# Designing a minibinder against a bacterial UbiD family decarboxylase

Target, a bacterial UbiD family decarboxylase (possibly a single domain of it): MKSVKEMNMEELAAYVCTALENEGIDTVLSGGCCVELYSHGRYTSDDIDLIDRYNGGHRKIKEIMEKLGFREYSMKRYFVHDDTSFFIEFPRGPLGVEDAPVEKIATRKSETGILKLLTPTDCIKDRLAAYYHWGDTQSLEQAVWVAQANDFDMESIRVWSLNEGMHEKYTIFENNAKEEK

Starting design, a 67-residue minibinder: MEFLTPEQVVAQLKENGYLKSDELEREVRAILEEPDFDEDKAQELFAKYLSSKKVRRLPYLFRMFRP

The site centres on the target's helical residues Asp126 to Trp134, with the loop residues Glu98 and Asp136 nearby. The binder covers it with helix 4, while helix 1 and the following loop also reach Trp134. Other binder residues meet the target's Asp47, Ser74, Met75 and Arg92.

All structures and binding outcomes here are computed, with none measured in the lab. Each round mutates the working design, the best one so far, and is compared with it.

## Round 1: R56A

Arg56, in binder helix 4, only grazes the target's Glu98. Replacing it with alanine leaves predicted binding about the same, and the mutation is not kept. Ala56 rests against Glu98, and the binder's Lys53 shifts there from the target's Asp99. The arginine's charge appears to add little.

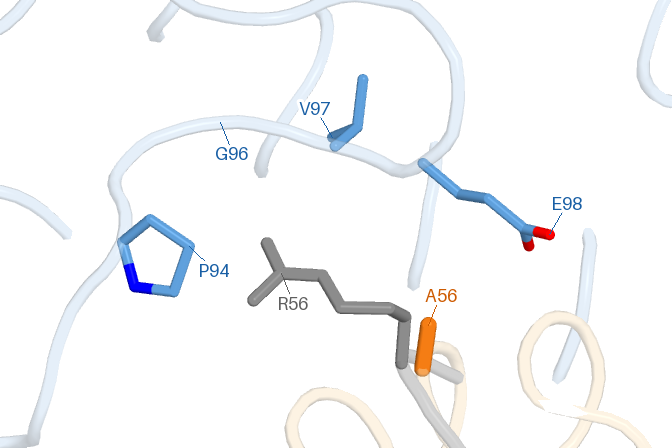
R56A with target Pro94, Gly96, Val97 and Glu98, showing the old side chain in gray, the new one in orange and target residues in blue. These views use one predicted model apiece and draw its polar contacts as dashes; the text goes by what most predictions agree on, which may be fewer bonds.

## Round 2: R57E

R57E reverses the charge of a helix 4 residue that lies against the target's Glu98 and His133, forms a salt bridge with Glu164 and makes a backbone hydrogen bond to Trp134. The variant ranks about level, so Arg57 stays. Glu57 keeps the His133 contact and the backbone bond but sits near the like charge of Glu164. The binder's Lys53 takes over the salt bridge, which may offset the cost.

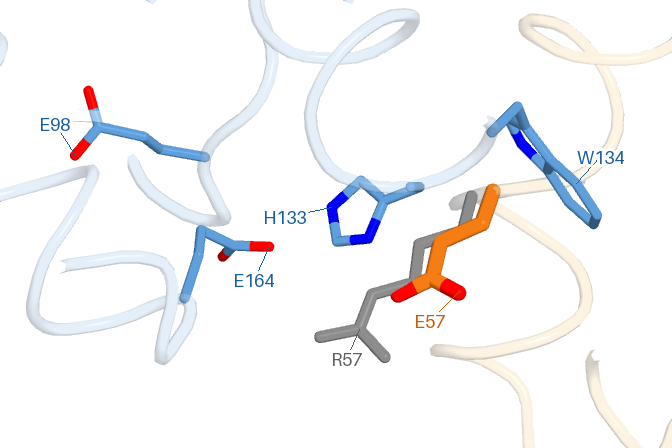
R57E beside target Glu98, His133, Trp134 and Glu164.

## Round 3: N16L

Asn16 in binder helix 1, which leans on the target's Trp134, becomes leucine. This is predicted to diminish binding sharply and is discarded. The variant has no reliable placement on the target, so the cause is uncertain. Asparagine's polar amide or compact shape may suit this edge of the ring.

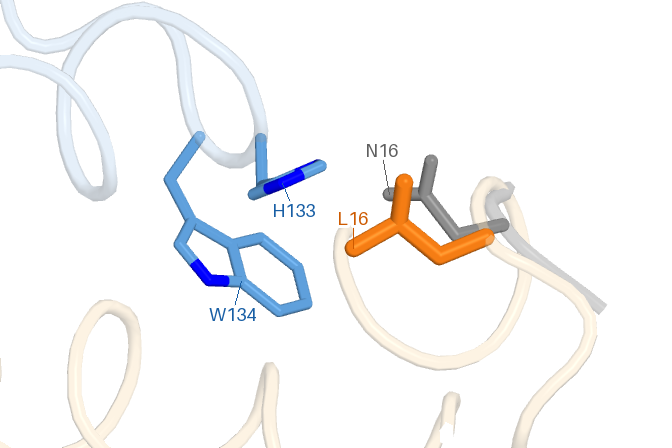
N16L overlaid on the working design's pose, with target His133 and Trp134.

## Round 4: K53M

K53M removes the charge from a helix 4 lysine that touches the target's Asp99. The result is a poorer predicted binder, and Lys53 remains. The modelled complex is too uncertain to give contacts, but a positive charge plausibly suits this acidic part of the target.

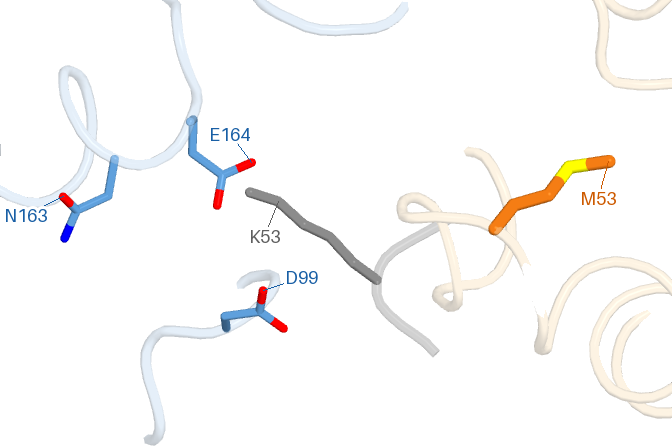
K53M overlaid on the working design's pose, with target Asp99, Asn163 and Glu164.

## Round 5: R56H

The binder's Arg56, in marginal contact with the target's Glu98, now becomes histidine. The variant ranks worse and is dropped. No dependable binding geometry emerges. Since alanine is tolerated, an awkward fit of the ring is a likelier cause than the lost charge.

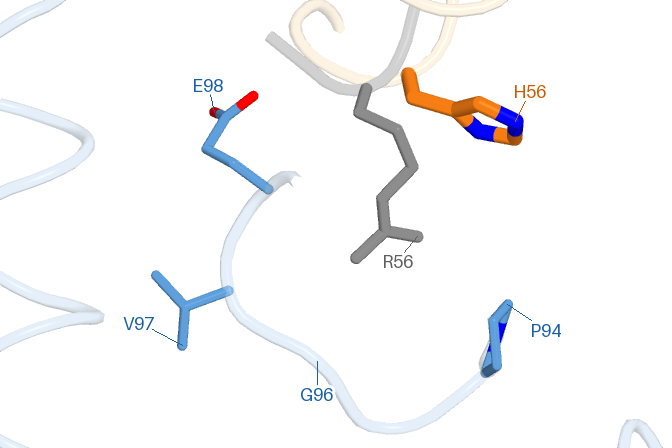
R56H near target Pro94, Gly96, Val97 and Glu98.

## Round 6: Q12L

Gln12 in binder helix 1 lies against the target's Trp134. Changing it to leucine is predicted to boost binding, and Q12L enters the working design. Leu12 touches the same ring, probably giving it a better nonpolar partner than the amide did. Elsewhere, the binder's Tyr60 gains contact with the target's Val97, while Lys53 and Arg57 draw away from the target's Asp99 and Glu98.

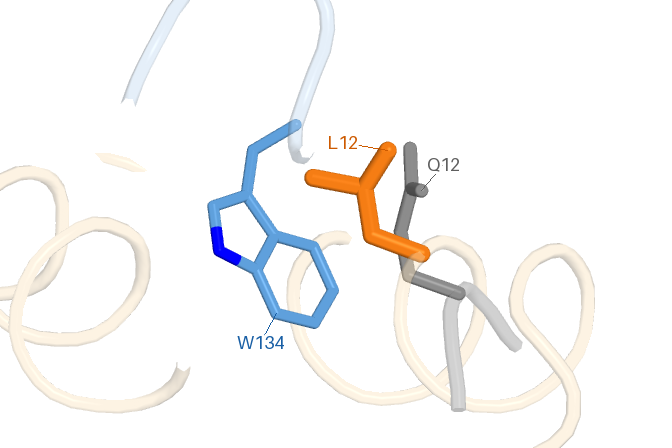
Q12L beside target Trp134.

## Round 7: F62N

F62N puts a small polar residue in helix 4, where phenylalanine only brushes the target's Arg77. It ranks far worse and is not kept. The binder's placement becomes uncertain, which so slight a contact does not explain. Phe62 may instead support the binder's own fold.

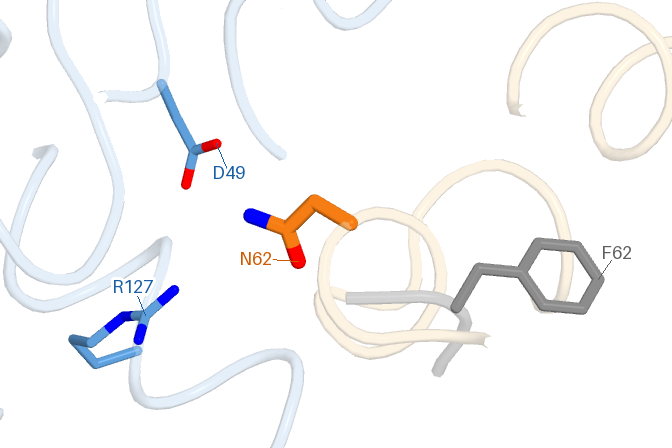
F62N overlaid on the working design's pose, with target Asp49 and Arg127.

## Round 8: E2Q

Glu2, in the binder's N-terminal loop, has no consistent target contact and is changed to glutamine. Predicted binding hardly moves, so Glu2 stays. Gln2 finds no lasting partner either, suggesting that this charge matters little.

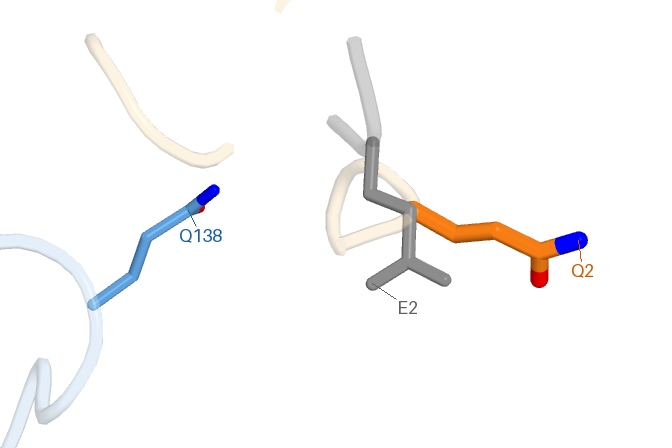
E2Q near target Gln138.

## Round 9: L61R

Leu61 in binder helix 4 sits against the target's Trp134. With arginine in its place, the design is a much poorer predicted binder, and the leucine is retained. The variant cannot be placed with confidence. A long, charged side chain is probably hard to bury in the nonpolar cluster around the tryptophan.

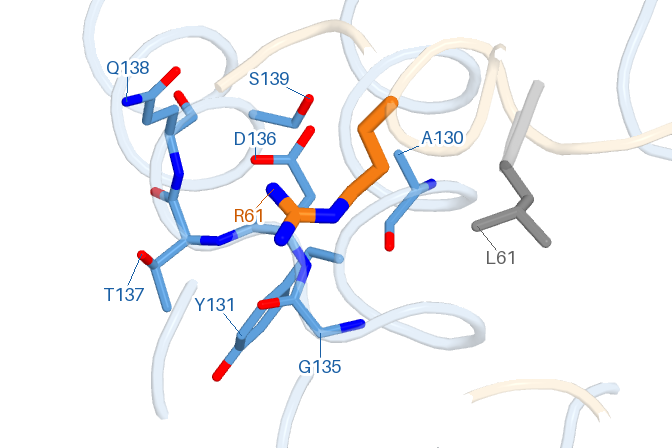
L61R overlaid on the working design's pose, with target Ala130, Tyr131 and Gly135 to Ser139.

## Round 10: R57G

R57G strips the side chain from the binder's Arg57, which at this point touches the target's His133, pairs with Glu164 and bonds through the backbone to Trp134. The variant ranks far worse and is set aside. Its position on the target is unresolved. Glutamate is tolerated here, so the likely problems are the lost side-chain packing and glycine's tendency to loosen a helix.

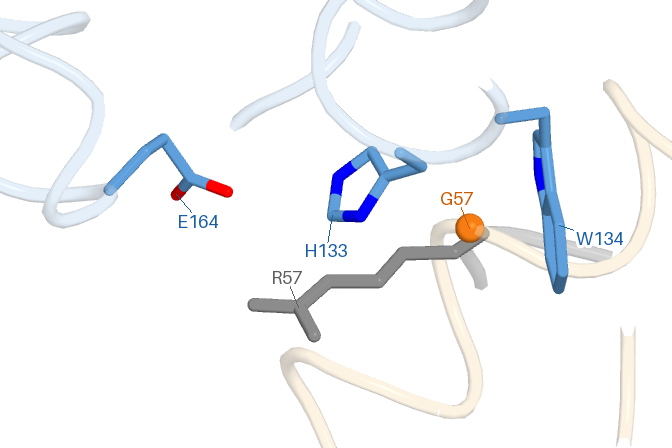
R57G with target His133, Trp134 and Glu164.

## Round 11: M64H

Met64, in binder helix 4, nestles against the target's Trp134 and Asp136. Histidine here is predicted to diminish binding, so Met64 stays. His64 forms a hydrogen bond to Asp136 but loses the tryptophan contact. The binder's Met1 also reaches Asp136, and Arg57 pairs with the target's Glu98. These gains apparently fail to replace methionine's flexible, nonpolar packing.

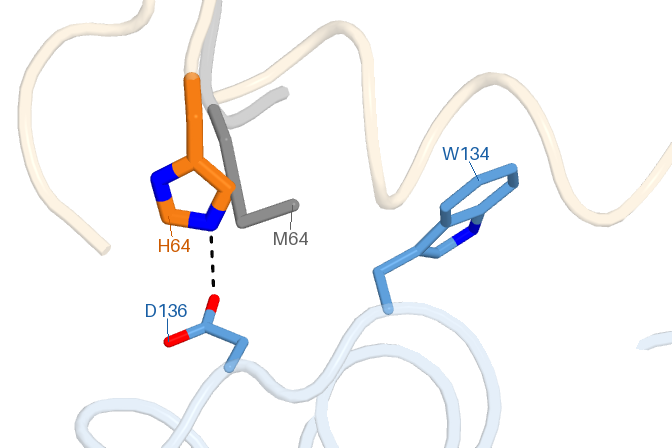
M64H beside target Trp134 and Asp136.

## Round 12: L12Y

L12Y puts an aromatic ring in helix 1, where leucine touches the target's Trp134. The design ranks much worse, and Leu12 is kept. No trustworthy complex is predicted. With glutamine accommodated and leucine preferred, tyrosine may simply be too large and rigid for the space.

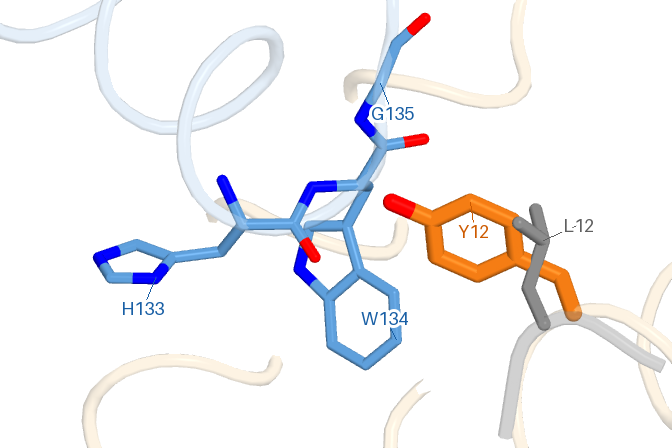
L12Y overlaid on the working design's pose, with target His133, Trp134 and Gly135.

## Round 13: D36Y

Asp36, in a binder loop, forms a hydrogen bond to the target's Ser74 and touches both Ser74 and Met75. Tyrosine makes a poorer predicted binder and is not adopted. Tyr36 still touches Ser74, but the hydrogen bond and the Met75 contact disappear, as does the contact of the binder's Tyr60 with the target's Val97. A short hydrogen-bond acceptor seems to suit this target loop better.

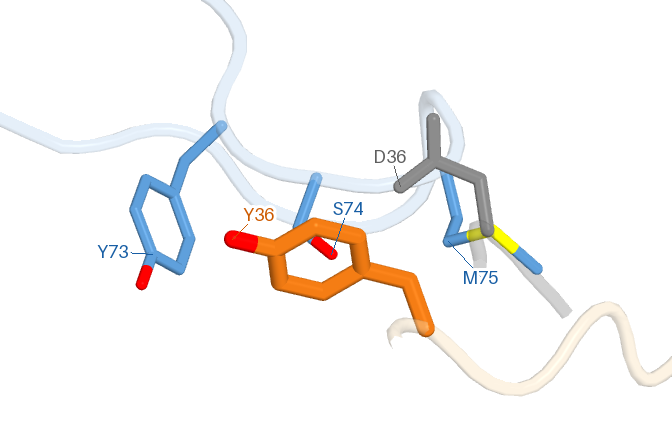
D36Y with target Tyr73, Ser74 and Met75.

## Round 14: M1R

The binder's N-terminal Met1, which just skims the target's Tyr43, becomes arginine. This is predicted to boost binding greatly, and M1R joins Q12L in the working design. Arg1 forms a salt bridge with the target's Asp136 and lies along Gln138, probably anchoring a loosely engaged terminus. The binder's Arg57 also settles against the target's Trp134 and gives up Glu164, while Tyr60 loses touch with the target's Val97.

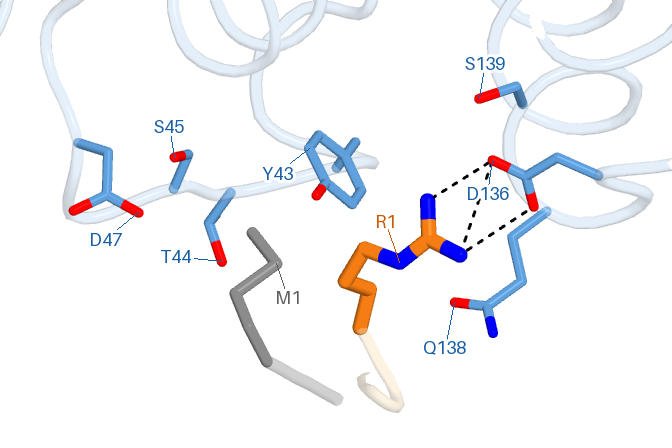
M1R among target Tyr43, Thr44, Ser45, Asp47, Asp136, Gln138 and Ser139.

## Round 15: F37M

Phe37, in a binder loop, has only a glancing contact with the target's Arg77. Swapping it for methionine gives a variant that ranks far worse and is discarded. The binding arrangement becomes uncertain, and the original contact is too slight to explain why. The ring may brace the loop that presents the binder's Asp36.

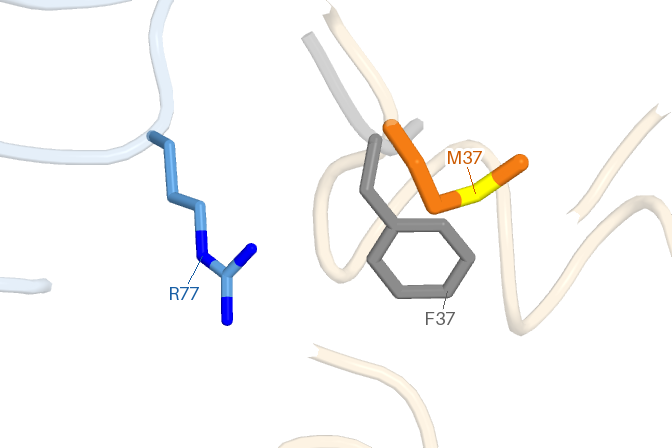
F37M overlaid on the working design's pose, with target Arg77.

## Round 16: R57I

The binder's Arg57 now forms a salt bridge with the target's Glu98, rests on His133 and Trp134, and keeps its backbone bond to Trp134. With isoleucine there, the design ranks about the same, so Arg57 remains. Ile57 loses the salt bridge but preserves the packing and the backbone bond. Together with glutamate and glycine, this suggests that having a side chain here matters more than its charge.

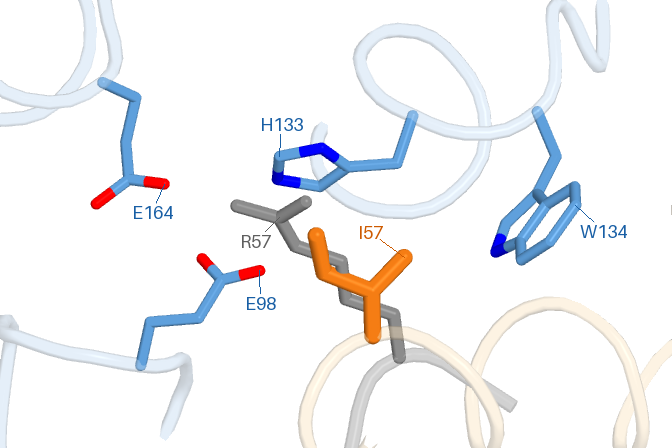
R57I beside target Glu98, His133, Trp134 and Glu164.

## The resulting design: M1R/Q12L

The best design overall carries M1R/Q12L. It ranks far better than the start, and its interface is predicted with confidence.

Final sequence: REFLTPEQVVALLKENGYLKSDELEREVRAILEEPDFDEDKAQELFAKYLSSKKVRRLPYLFRMFRP

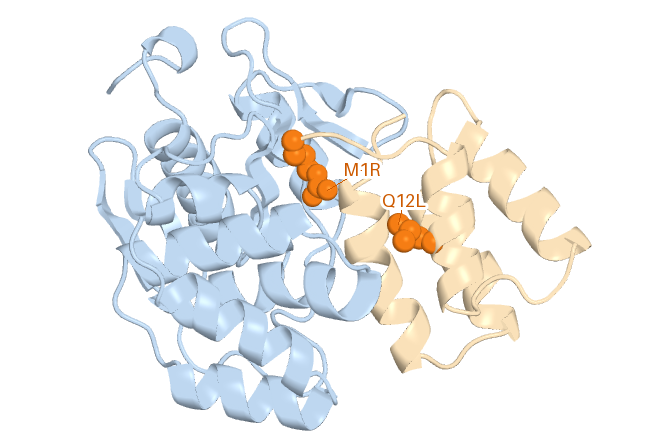
The whole final complex, with the target in pale blue, the binder in pale orange and the side chains changed by M1R/Q12L as orange spheres.

## What this target wants from a binder

The predictions favor a close, largely nonpolar enclosure of the target's Trp134, built from the binder's Leu12, Leu13, Asn16, Tyr18, Arg57, Leu58, Leu61 and Met64. Leucine suits positions 12 and 61, and methionine suits 64. Position 16 prefers asparagine to leucine, so added hydrophobicity does not help everywhere. Position 57 needs a side chain against the target's His133, but arginine, glutamate and isoleucine all serve.

Around this core, the predictions favor arginine at binder position 1 to pair with the target's Asp136, aspartate at 36 to bond with the target's Ser74, and lysine over methionine at 53. The modelled interface also has binder Tyr60 against target Asp126, Ala129 and Ala130, and salt bridges from binder Asp40, Arg63 and Arg66 to target Arg92, Asp126 and Asp47, respectively. None of these binder positions is tested by mutation.

The substitutions to avoid in the binder are tyrosine at 12 or 36, histidine at 56 or 64, glycine at 57 and arginine at 61. The predictions also favor keeping Phe37 and Phe62, whose importance is much greater than their slight target contacts suggest.